User: A phenylalanine sits at the heart of a greasy helical face on valine–tRNA ligase, and I have a 68-residue minibinder for that site.

Target, possibly one domain of the enzyme: MLQKNYDREIEKKWQKQWADEHIYRFDEKDSVRPIYSIDTPPPFTSGELHMGHVLSYSFIDFAARYKRMRGFNVFYPQGWDSQGFPTEVKVEKKFGRLPPVQFREKCVEWTREFIARMKQQMTEMGFSPDWRYEYITMEPSYHRKVQISLIKMYKEKLVYRAK

Starting binder: RYFTKEEFFQAIRFQLRRMIDMMEKNGDGDDEDLKAVRKALKFVEEAADDDDADPEEFILFLAALFAN

Backbone model:
Amino acid sequence: MLQKNYDREIEKKWQKQWADEHIYRFDEKDSVRPIYSIDTPPPFTSGELHMGHVLSYSFIDFAARYKRMRGFNVFYPQGWDSQGFPTEVKVEKKFGRLPPVQFREKCVEWTREFIARMKQQMTEMGFSPDWRYEYITMEPSYHRKVQISLIKMYKEKLVYRAK
Amino acid sequence: RYFTKEEFFQAIRFQLRRMIDMMEKNGDGDDEDLKAVRKALKFVEEAADDDDADPEEFILFLAALFAN
């Protein structure tokens, strides 16, 4: 029975339990449960999460949790769009015009910093992606991770996309 | 193991409360969004005490509430 007046402490207890049980993880070894795969557009890493992100991503997360309740093996990766132009605009505005090598280094640092900030924000908001499949667009490891995931799902012939 | 019905409603309840906190503390989001989130929170809090509550009806309710 839920205690309506103690949500914050109850929330922390539930979040810890879900993390300890790994309930958000896609189970690569499970051939019994049907797979539900989530394909969300990744946010740009040029700034922090805003309410537009939170509202749209929350409905996707609600669907993920519903499917977990219904017995699906949910594949819910979280990506980050490291496309250069939005980051370049922010870096140039903050640091001014830099030599090309310094500019690239600042853009990488910016991207890493805002990925960390946005990930913490999503965690605090209660989002439930499988962080083992976190990916960044335009990195070589992104291409390899995507290829492996798609090949695995194709071999199982259970790839299903919903929004 | 399966995510339970109780856990489903609790998770959504917690996330809706975090959204309201963000909008109220930061002044982020518009008044219509805040109204919609508060309405969804009221629905989920009522559903949490109702053994007959249907999670699918709640998902459909959310879709209708935010469709426009």
């Amino acid at each position: 029975m839920l205690q309506k007046n103690y949500d914050r402490e109850i929330e922390k207890k539930w979040q810890k339990q879900w993390a300890d049980e790994h309930i958000y993880r896609f189970d690569e070894k499970d051939s019994v449960r049907p797979i539900y795969s989530i394909d969300t557009p990744p946010p740009f890493t040029s700034g922090e999460l805003h309410m537009g992100h939170v509202l749209s991503y929350s409905f996707i997360d609600f669907a993920a949790r519903y499917k977990r309740m219904r017995g699906f093996n949910v594949f819910y990766p979280q990506g980050w769009d490291s496309q250069g132009f939005p980051t370049e605009v922010k870096v140039e505005k903050k640091f001014g015009r830099l030599p090309p090598v310094q500019f690239r280094e600042k853009c990488v640092e910016w991207t890493r910093e805002f990925i960390a900030r946005m990930k913490q924000q999503m965690t605090e908001m209660g989002f439930s992606p499988d962080w083992r499949y976190e990916y960044i667009t335009m990195e070589p490891s992104y291409h390899r991770k995507v290829q492996i995931s798609l090949i695995k799902m194709y071999k199982e012939k259970l790839v299903y996309r919903a929004k | 193991r399966y995510f339970t019905k109780e856990e489903f409603f609790q998770a959504i309840r917690f996330q809706l409360r975090r959204m309201i906190d963000m909008m109220e503390k930061n002044g982020d989001g518009d008044d219509e969004d805040l109204k919609a989130v508060r309405k969804a929170l009221k629905f989920v809090e009522e559903a949490a005490d109702d053994d007959d509550a249907d999670p699918e009806e709640f998902i459909l309710f959310l879709a209708a509430l935010f469709a426009n």

Reply: That is target Phe62, flanked by Phe59, Arg65, Tyr66 and Met69 and covered by the binder's first and third helices. Every structure and binding effect here is computed, not measured. Changes are always to the binder, and each variant is compared with the baseline, the best design so far.

User: True or false: relative to the start, Tyr2→Arg with Ile59→Leu would favor binding.

Reply: True, as predicted, and this variant becomes the baseline. Arg2, in the opening loop, touches target Gly71 as tyrosine did. Leu59, on helix 3, likewise keeps target Phe62 and Tyr66. Nearby, binder Lys5 gains target Met69, but the contacts don't reveal which change helps.

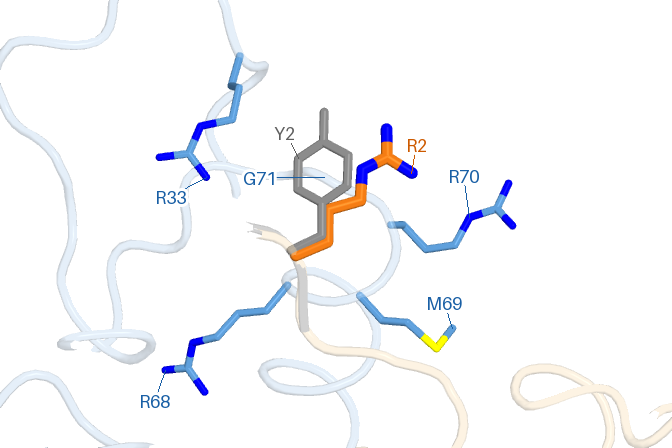
Tyr2→Arg near target Met69, Arg70 and Gly71, with the old side chain gray, the new one orange and target residues blue. Dashes in these pictures mark polar contacts in a single prediction; only those that persist from model to model count as bonds in the text.

User: Explain what Arg2→Met with Ala63→Asp does to binding.

Reply: Predicted binding is essentially unchanged, so the baseline stays. Met2 only grazes target Arg68 through Gly71. Ala63, on helix 3, merely brushed target Phe59, and aspartate finds no lasting partner. Both positions look peripheral.

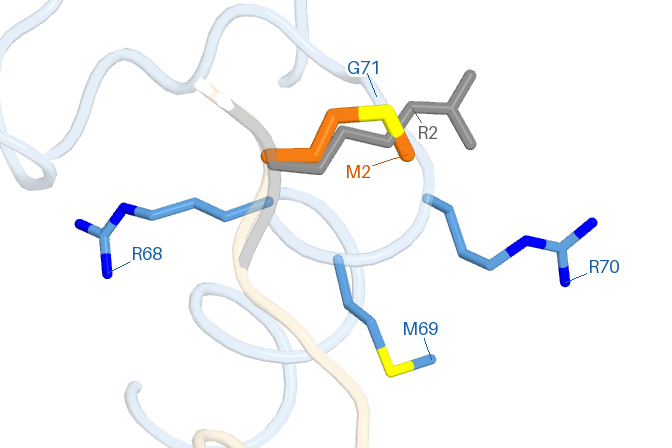
Arg2→Met beside target Arg68, Met69, Arg70 and Gly71.

User: Does Lys5→Arg with Glu56→Gln impair binding?

Reply: No, modelled binding is left intact, and the baseline stands. Arg5, on helix 1, loosens lysine's contact with target Met69. Gln56, on helix 3, rests against target Tyr66 as glutamate did, suggesting that this contact needs no charge.

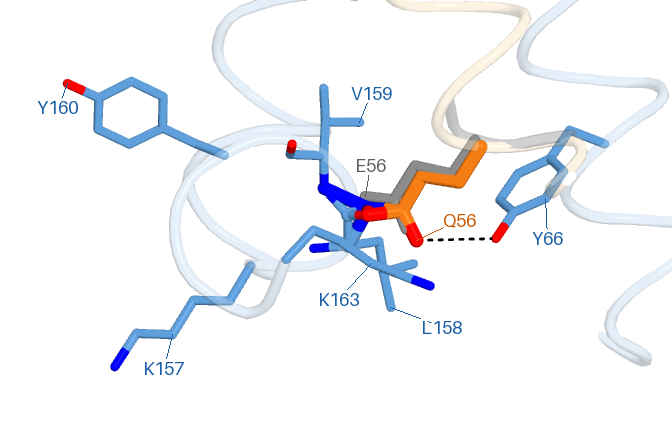
Glu56→Gln near target Tyr66, with the old binder overlaid on the new pose.

User: Help me understand how Phe3→Met with Arg17→Ile affects recognition.

Reply: Computed recognition looks much the same, so neither is kept. In the opening loop, Met3 gives up target Ile23 and Arg68 but retains Trp18, Arg65 and Met69, perhaps enough for a flexible hydrophobic substitute. On helix 1, Ile17 trades a salt bridge with target Asp7 for contact with Tyr6.

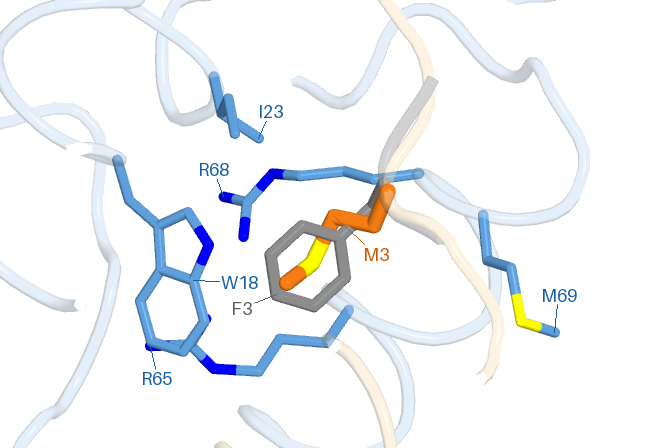
Phe3→Met among target Trp18, Ile23, Arg65, Arg68 and Met69.

User: What's the binding outcome of Gln15→Arg with Leu62→Phe?

Reply: A predicted improvement, and both enter the baseline. Gln15, on helix 1, touched target Phe62 and Gly126. Arginine reaches further, forming a salt bridge with target Asp61 and hydrogen bonds to Ser58 and the backbone of Met125 and Gly126, despite the like charge of Arg65 nearby.

On helix 3, binder Phe62 keeps leucine's partners, target Phe59 and Phe62, while binder Phe58 also gains target Phe62. A fuller aromatic cluster may help, though neither change is tested alone.

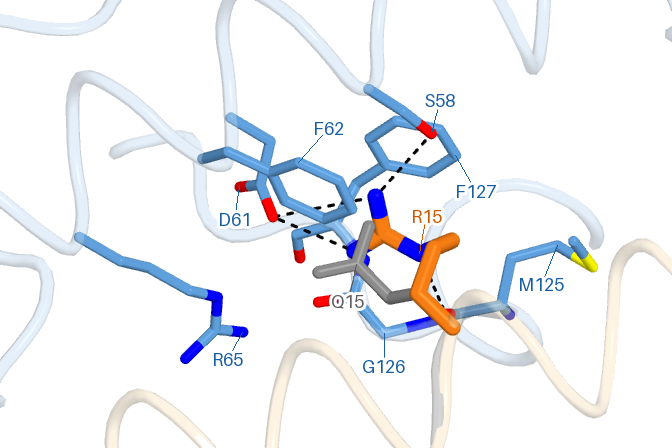
Gln15→Arg among target Ser58, Asp61, Arg65, Met125 and Gly126.

User: I'm worried Arg15→Glu with Ala63→Ser might wreck binding. Should I be?

Reply: No, the prediction hardly moves, and the baseline holds. Glu15 loses arginine's hydrogen bonds and sits near the like charge of target Asp61, but forms a salt bridge with Arg65. With both charges on offer, this pocket apparently accepts either sign. Ser63 settles against target Phe59.

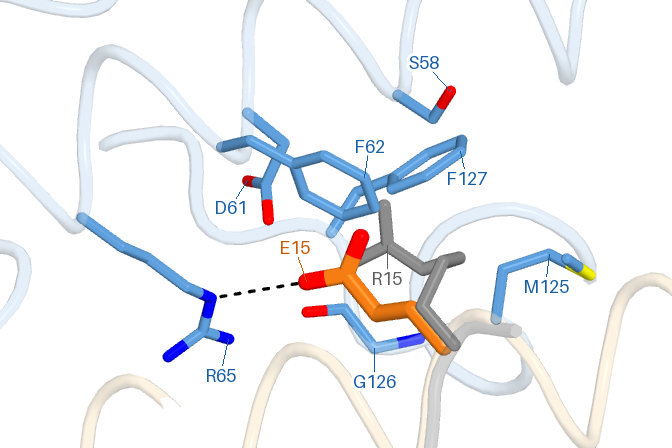
Arg15→Glu near target Asp61, Phe62 and Arg65.

User: True or false: Phe58→Tyr with Phe62→Leu would favor binding over the baseline.

Reply: False; the pair is predicted to disfavor binding and is dropped. Tyr58 loses its hold on target Phe62, while Leu62 keeps that residue but loses Phe59. Thinning the aromatic cluster is a plausible cause.

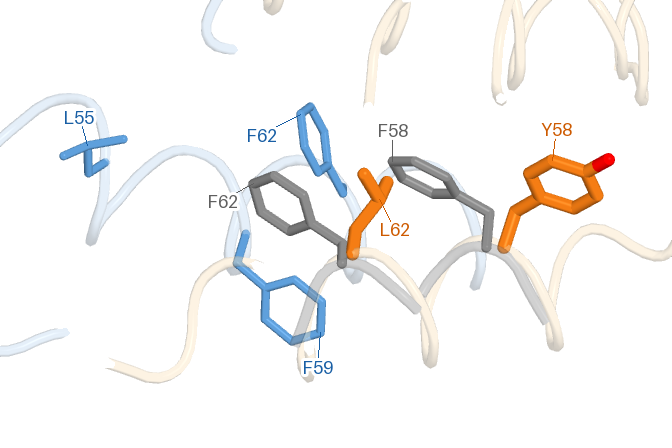
Phe58→Tyr and Phe62→Leu facing target Leu55, Phe59 and Phe62.

User: Explain what Phe8→Trp with Met22→Ile does.

Reply: It impairs modelled binding, so the baseline stays. Both are on helix 1. Trp8 keeps target Arg65 and Tyr66 and hydrogen-bonds to the backbone of Phe62, but leaves Met69. Ile22 keeps target Met51 and swaps His50 and Val54 for Met125. The larger ring or the shorter, branched chain could be the poorer fit.

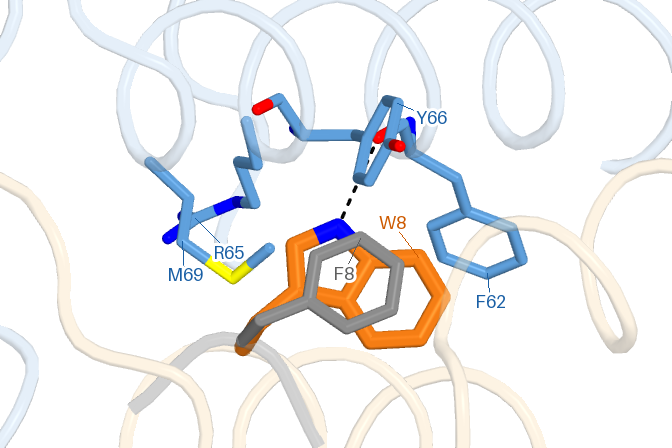
Phe8→Trp beside target Phe62, Arg65, Tyr66 and Met69.

User: Does Ala11→Tyr with Glu56→Phe impair binding?

Reply: Yes, severely in the prediction, and both are discarded. Ala11, on helix 1, nestles against target Trp18 and Arg65. Tyrosine adds target Phe62, Gly126 and a hydrogen bond to Asp61, while Phe56 simply keeps Tyr66. Binder Phe8 and Phe66 lose target Met69 and Phe59, respectively, so the added bulk may unsettle the surrounding fit.

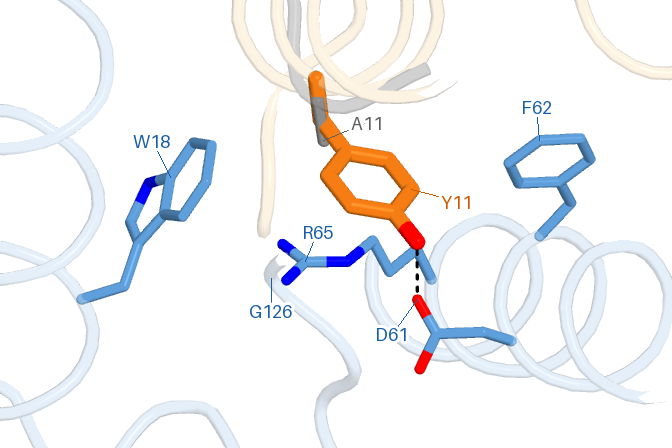
Ala11→Tyr among target Trp18, Asp61, Phe62, Arg65 and Gly126.

User: I wonder how Phe8→Gln with Arg17→His affects recognition.

Reply: Predicted recognition suffers badly, and the baseline stands. Gln8 keeps target Arg65 and Met69 but loses Tyr66, and binder Phe3 slips off Arg65 and Arg68. His17 exchanges target Asp7 for Tyr6, as isoleucine did without apparent harm. That points toward the polar side chain at position 8.

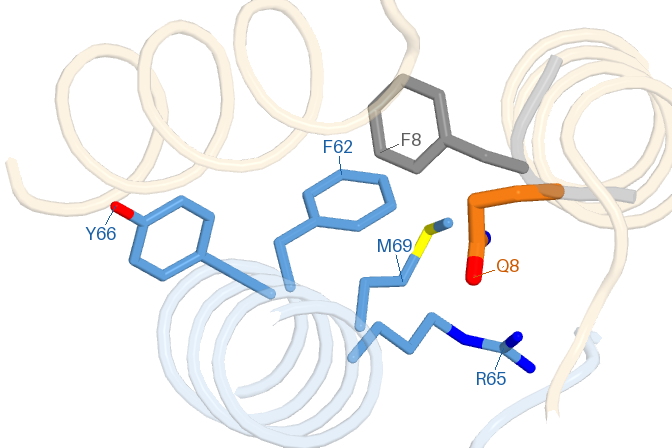
Phe8→Gln near target Arg65, Tyr66 and Met69.

User: What's the outcome of Phe8→Val with Arg18→Phe?

Reply: A large reduction in computed binding, so neither is kept. Val8 reaches only target Met69, losing Arg65 and Tyr66. Phe18, on helix 1, keeps target Met125 but leaves Glu11 for Gln121 and Glu124. The whole binder shifts, possibly because valine is too short to brace it, though Phe18 may contribute.

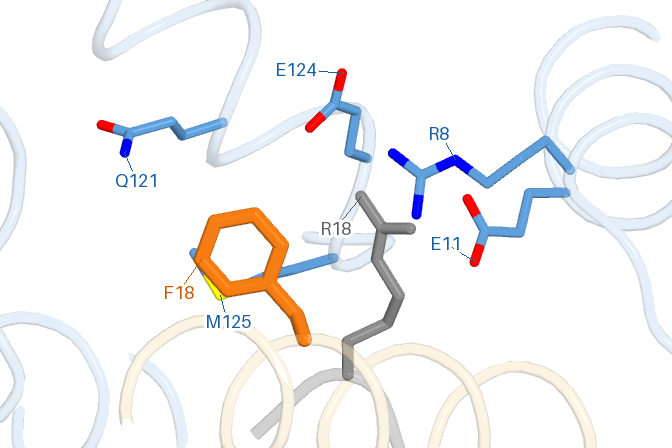
Arg18→Phe among target Arg8, Glu11, Gln121, Glu124 and Met125.

User: Should I worry about Arg17→Ile with Ala63→Val?

Reply: No, they seem to leave predicted binding alone, and the baseline remains. Ile17 again replaces the salt bridge to target Asp7 with contact to Tyr6. Val63 meets target Phe59 more firmly than alanine, to no evident benefit.

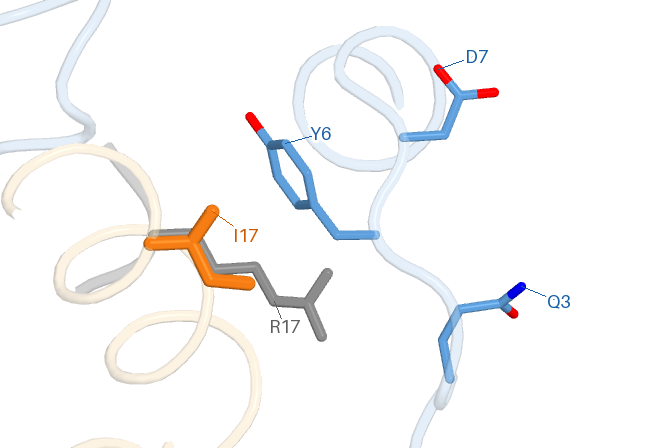
Arg17→Ile near target Gln3, Tyr6 and Asp7.

User: True or false: Pro55→Val with Phe58→Ile would favor binding.

Reply: False; modelled binding weakens, and the pair is set aside. Val55, on helix 3, keeps proline's partners, target Tyr66 and Met69, although binder Glu56 loses Tyr66. Ile58 loses target Phe62, as tyrosine did. That recurring loss suggests phenylalanine fits position 58 better, but removing proline could matter too.

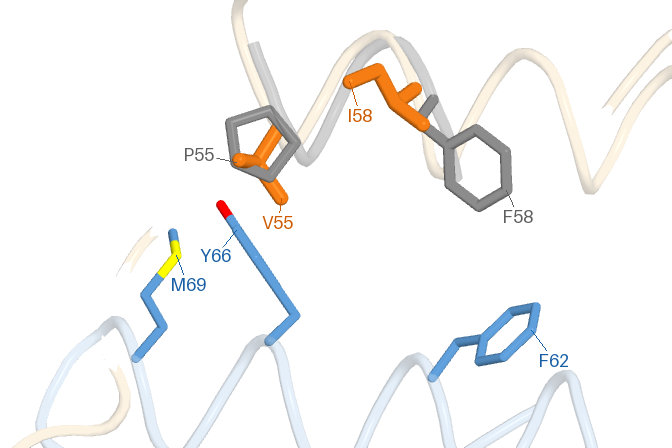
Pro55→Val and Phe58→Ile beside target Phe62, Tyr66 and Met69.

User: Explain what Arg17→Asn with Asp28→Glu does.

Reply: It leaves expected binding about level, so the baseline stays. Asn17 also moves from target Asp7 to Tyr6. In the loop after helix 1, Glu28 loses aspartate's snug fit against target His50 and Met51 but preserves the hydrogen bond to the Met51 backbone, which may be what counts.

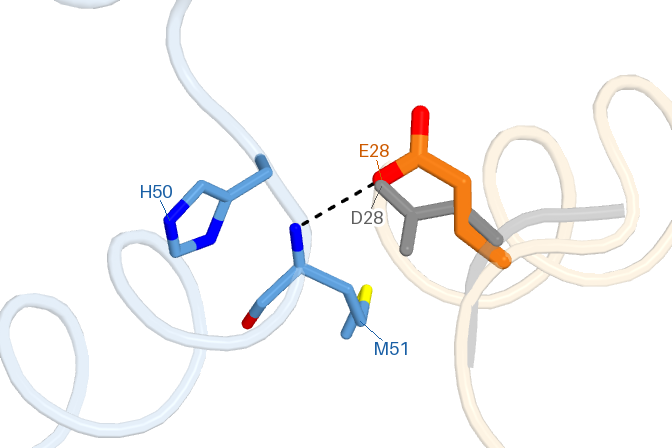
Asp28→Glu beside target His50 and Met51.

User: Does Phe8→Leu with Arg18→Met impair binding?

Reply: No, predicted binding is preserved, and the baseline is unchanged. Leu8 loses target Met69 but holds Arg65 and Tyr66, so a moderately large hydrophobic side chain may suffice. Met18 keeps target Met125 and loses Glu11, while removing a positive charge from beside Arg8.

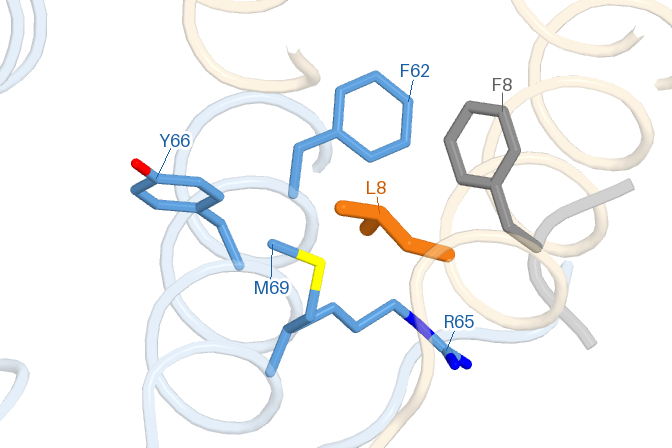
Phe8→Leu near target Phe62, Arg65, Tyr66 and Met69.

User: Could you help me understand the effect of Glu56→Thr with Phe62→Lys on recognition?

Reply: Recognition suffers in the model, and both are dropped. Thr56 makes a hydrogen bond to target Tyr66, which glutamate only leaned against. Lys62 keeps target Phe59 but loses target Phe62, as does binder Leu59. A charged group probably suits this oily patch poorly.

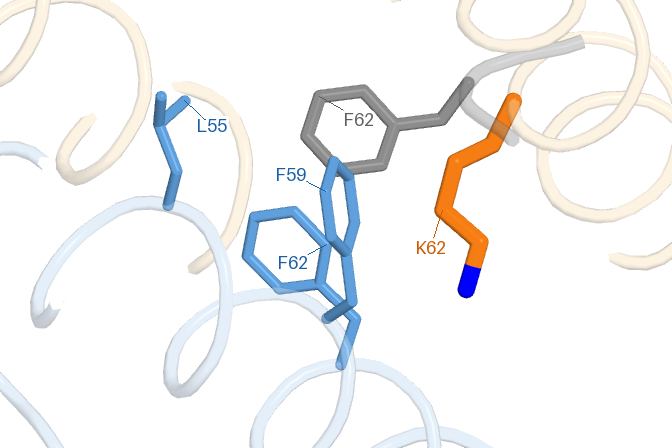
Phe62→Lys facing target Leu55, Phe59 and Phe62.

User: What's the binding outcome of Arg1→Gln with Asp28→Tyr?

Reply: A steep predicted reduction, so neither is kept. Gln1 loses the salt bridge to target Glu21 and only skims Ile23. Tyr28 still touches target Met51 but loses its backbone hydrogen bond and the contact with His50. Polar anchors go at both ends of the site, and either loss could be responsible.

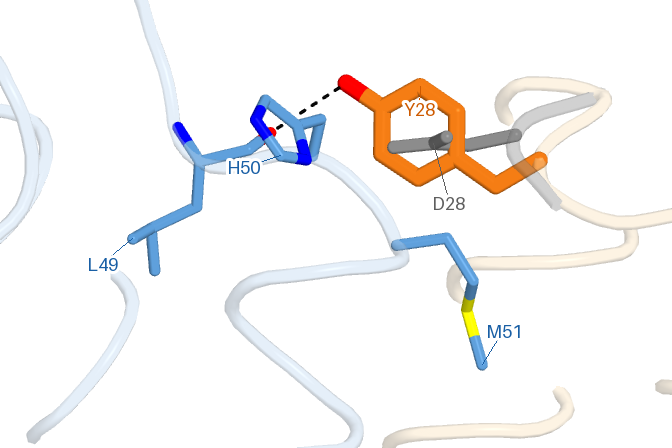
Asp28→Tyr near target Leu49, His50 and Met51, with the old binder overlaid on the new pose.

User: Which design comes out best, and what does this target want?

Reply: The best carries Tyr2→Arg, Gln15→Arg, Ile59→Leu and Leu62→Phe. It is predicted to bind far better than the start, with a confidently modelled interface.

Final binder: RRFTKEEFFQAIRFRLRRMIDMMEKNGDGDDEDLKAVRKALKFVEEAADDDDADPEEFLLFFAALFAN

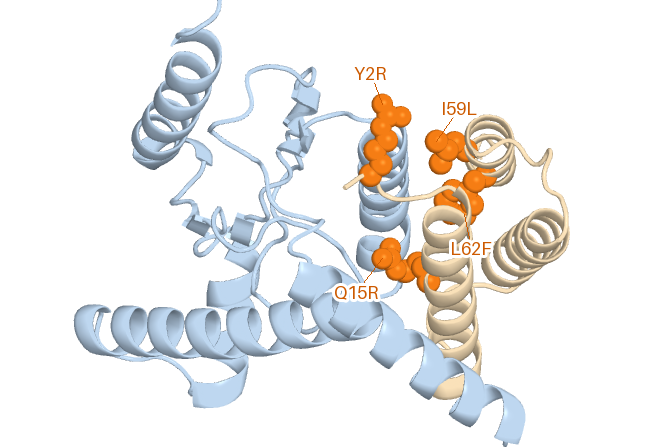
The final complex, with the target pale blue, the binder pale orange and side chains that differ from the start as orange spheres.

The predictions favor hydrophobic cover for target Phe59, Phe62 and Tyr66: phenylalanine at binder positions 58 and 62, leucine at 59, and phenylalanine or leucine at 8. They also favor a small Ala11 against target Trp18, Met22 against Met51 and Val54, and arginine or glutamate at 15 beside Asp61 and Arg65. At the edges, they support keeping Arg1 for target Glu21 and an acidic residue at 28 for the Met51 backbone. Binder positions 2, 17 and 63 look permissive.

Because changes come in pairs, individual blame remains an inference. Still, the predictions argue against bulk at binder position 11, charge at 62, tyrosine or isoleucine at 58, and a short, polar or oversized side chain at 8.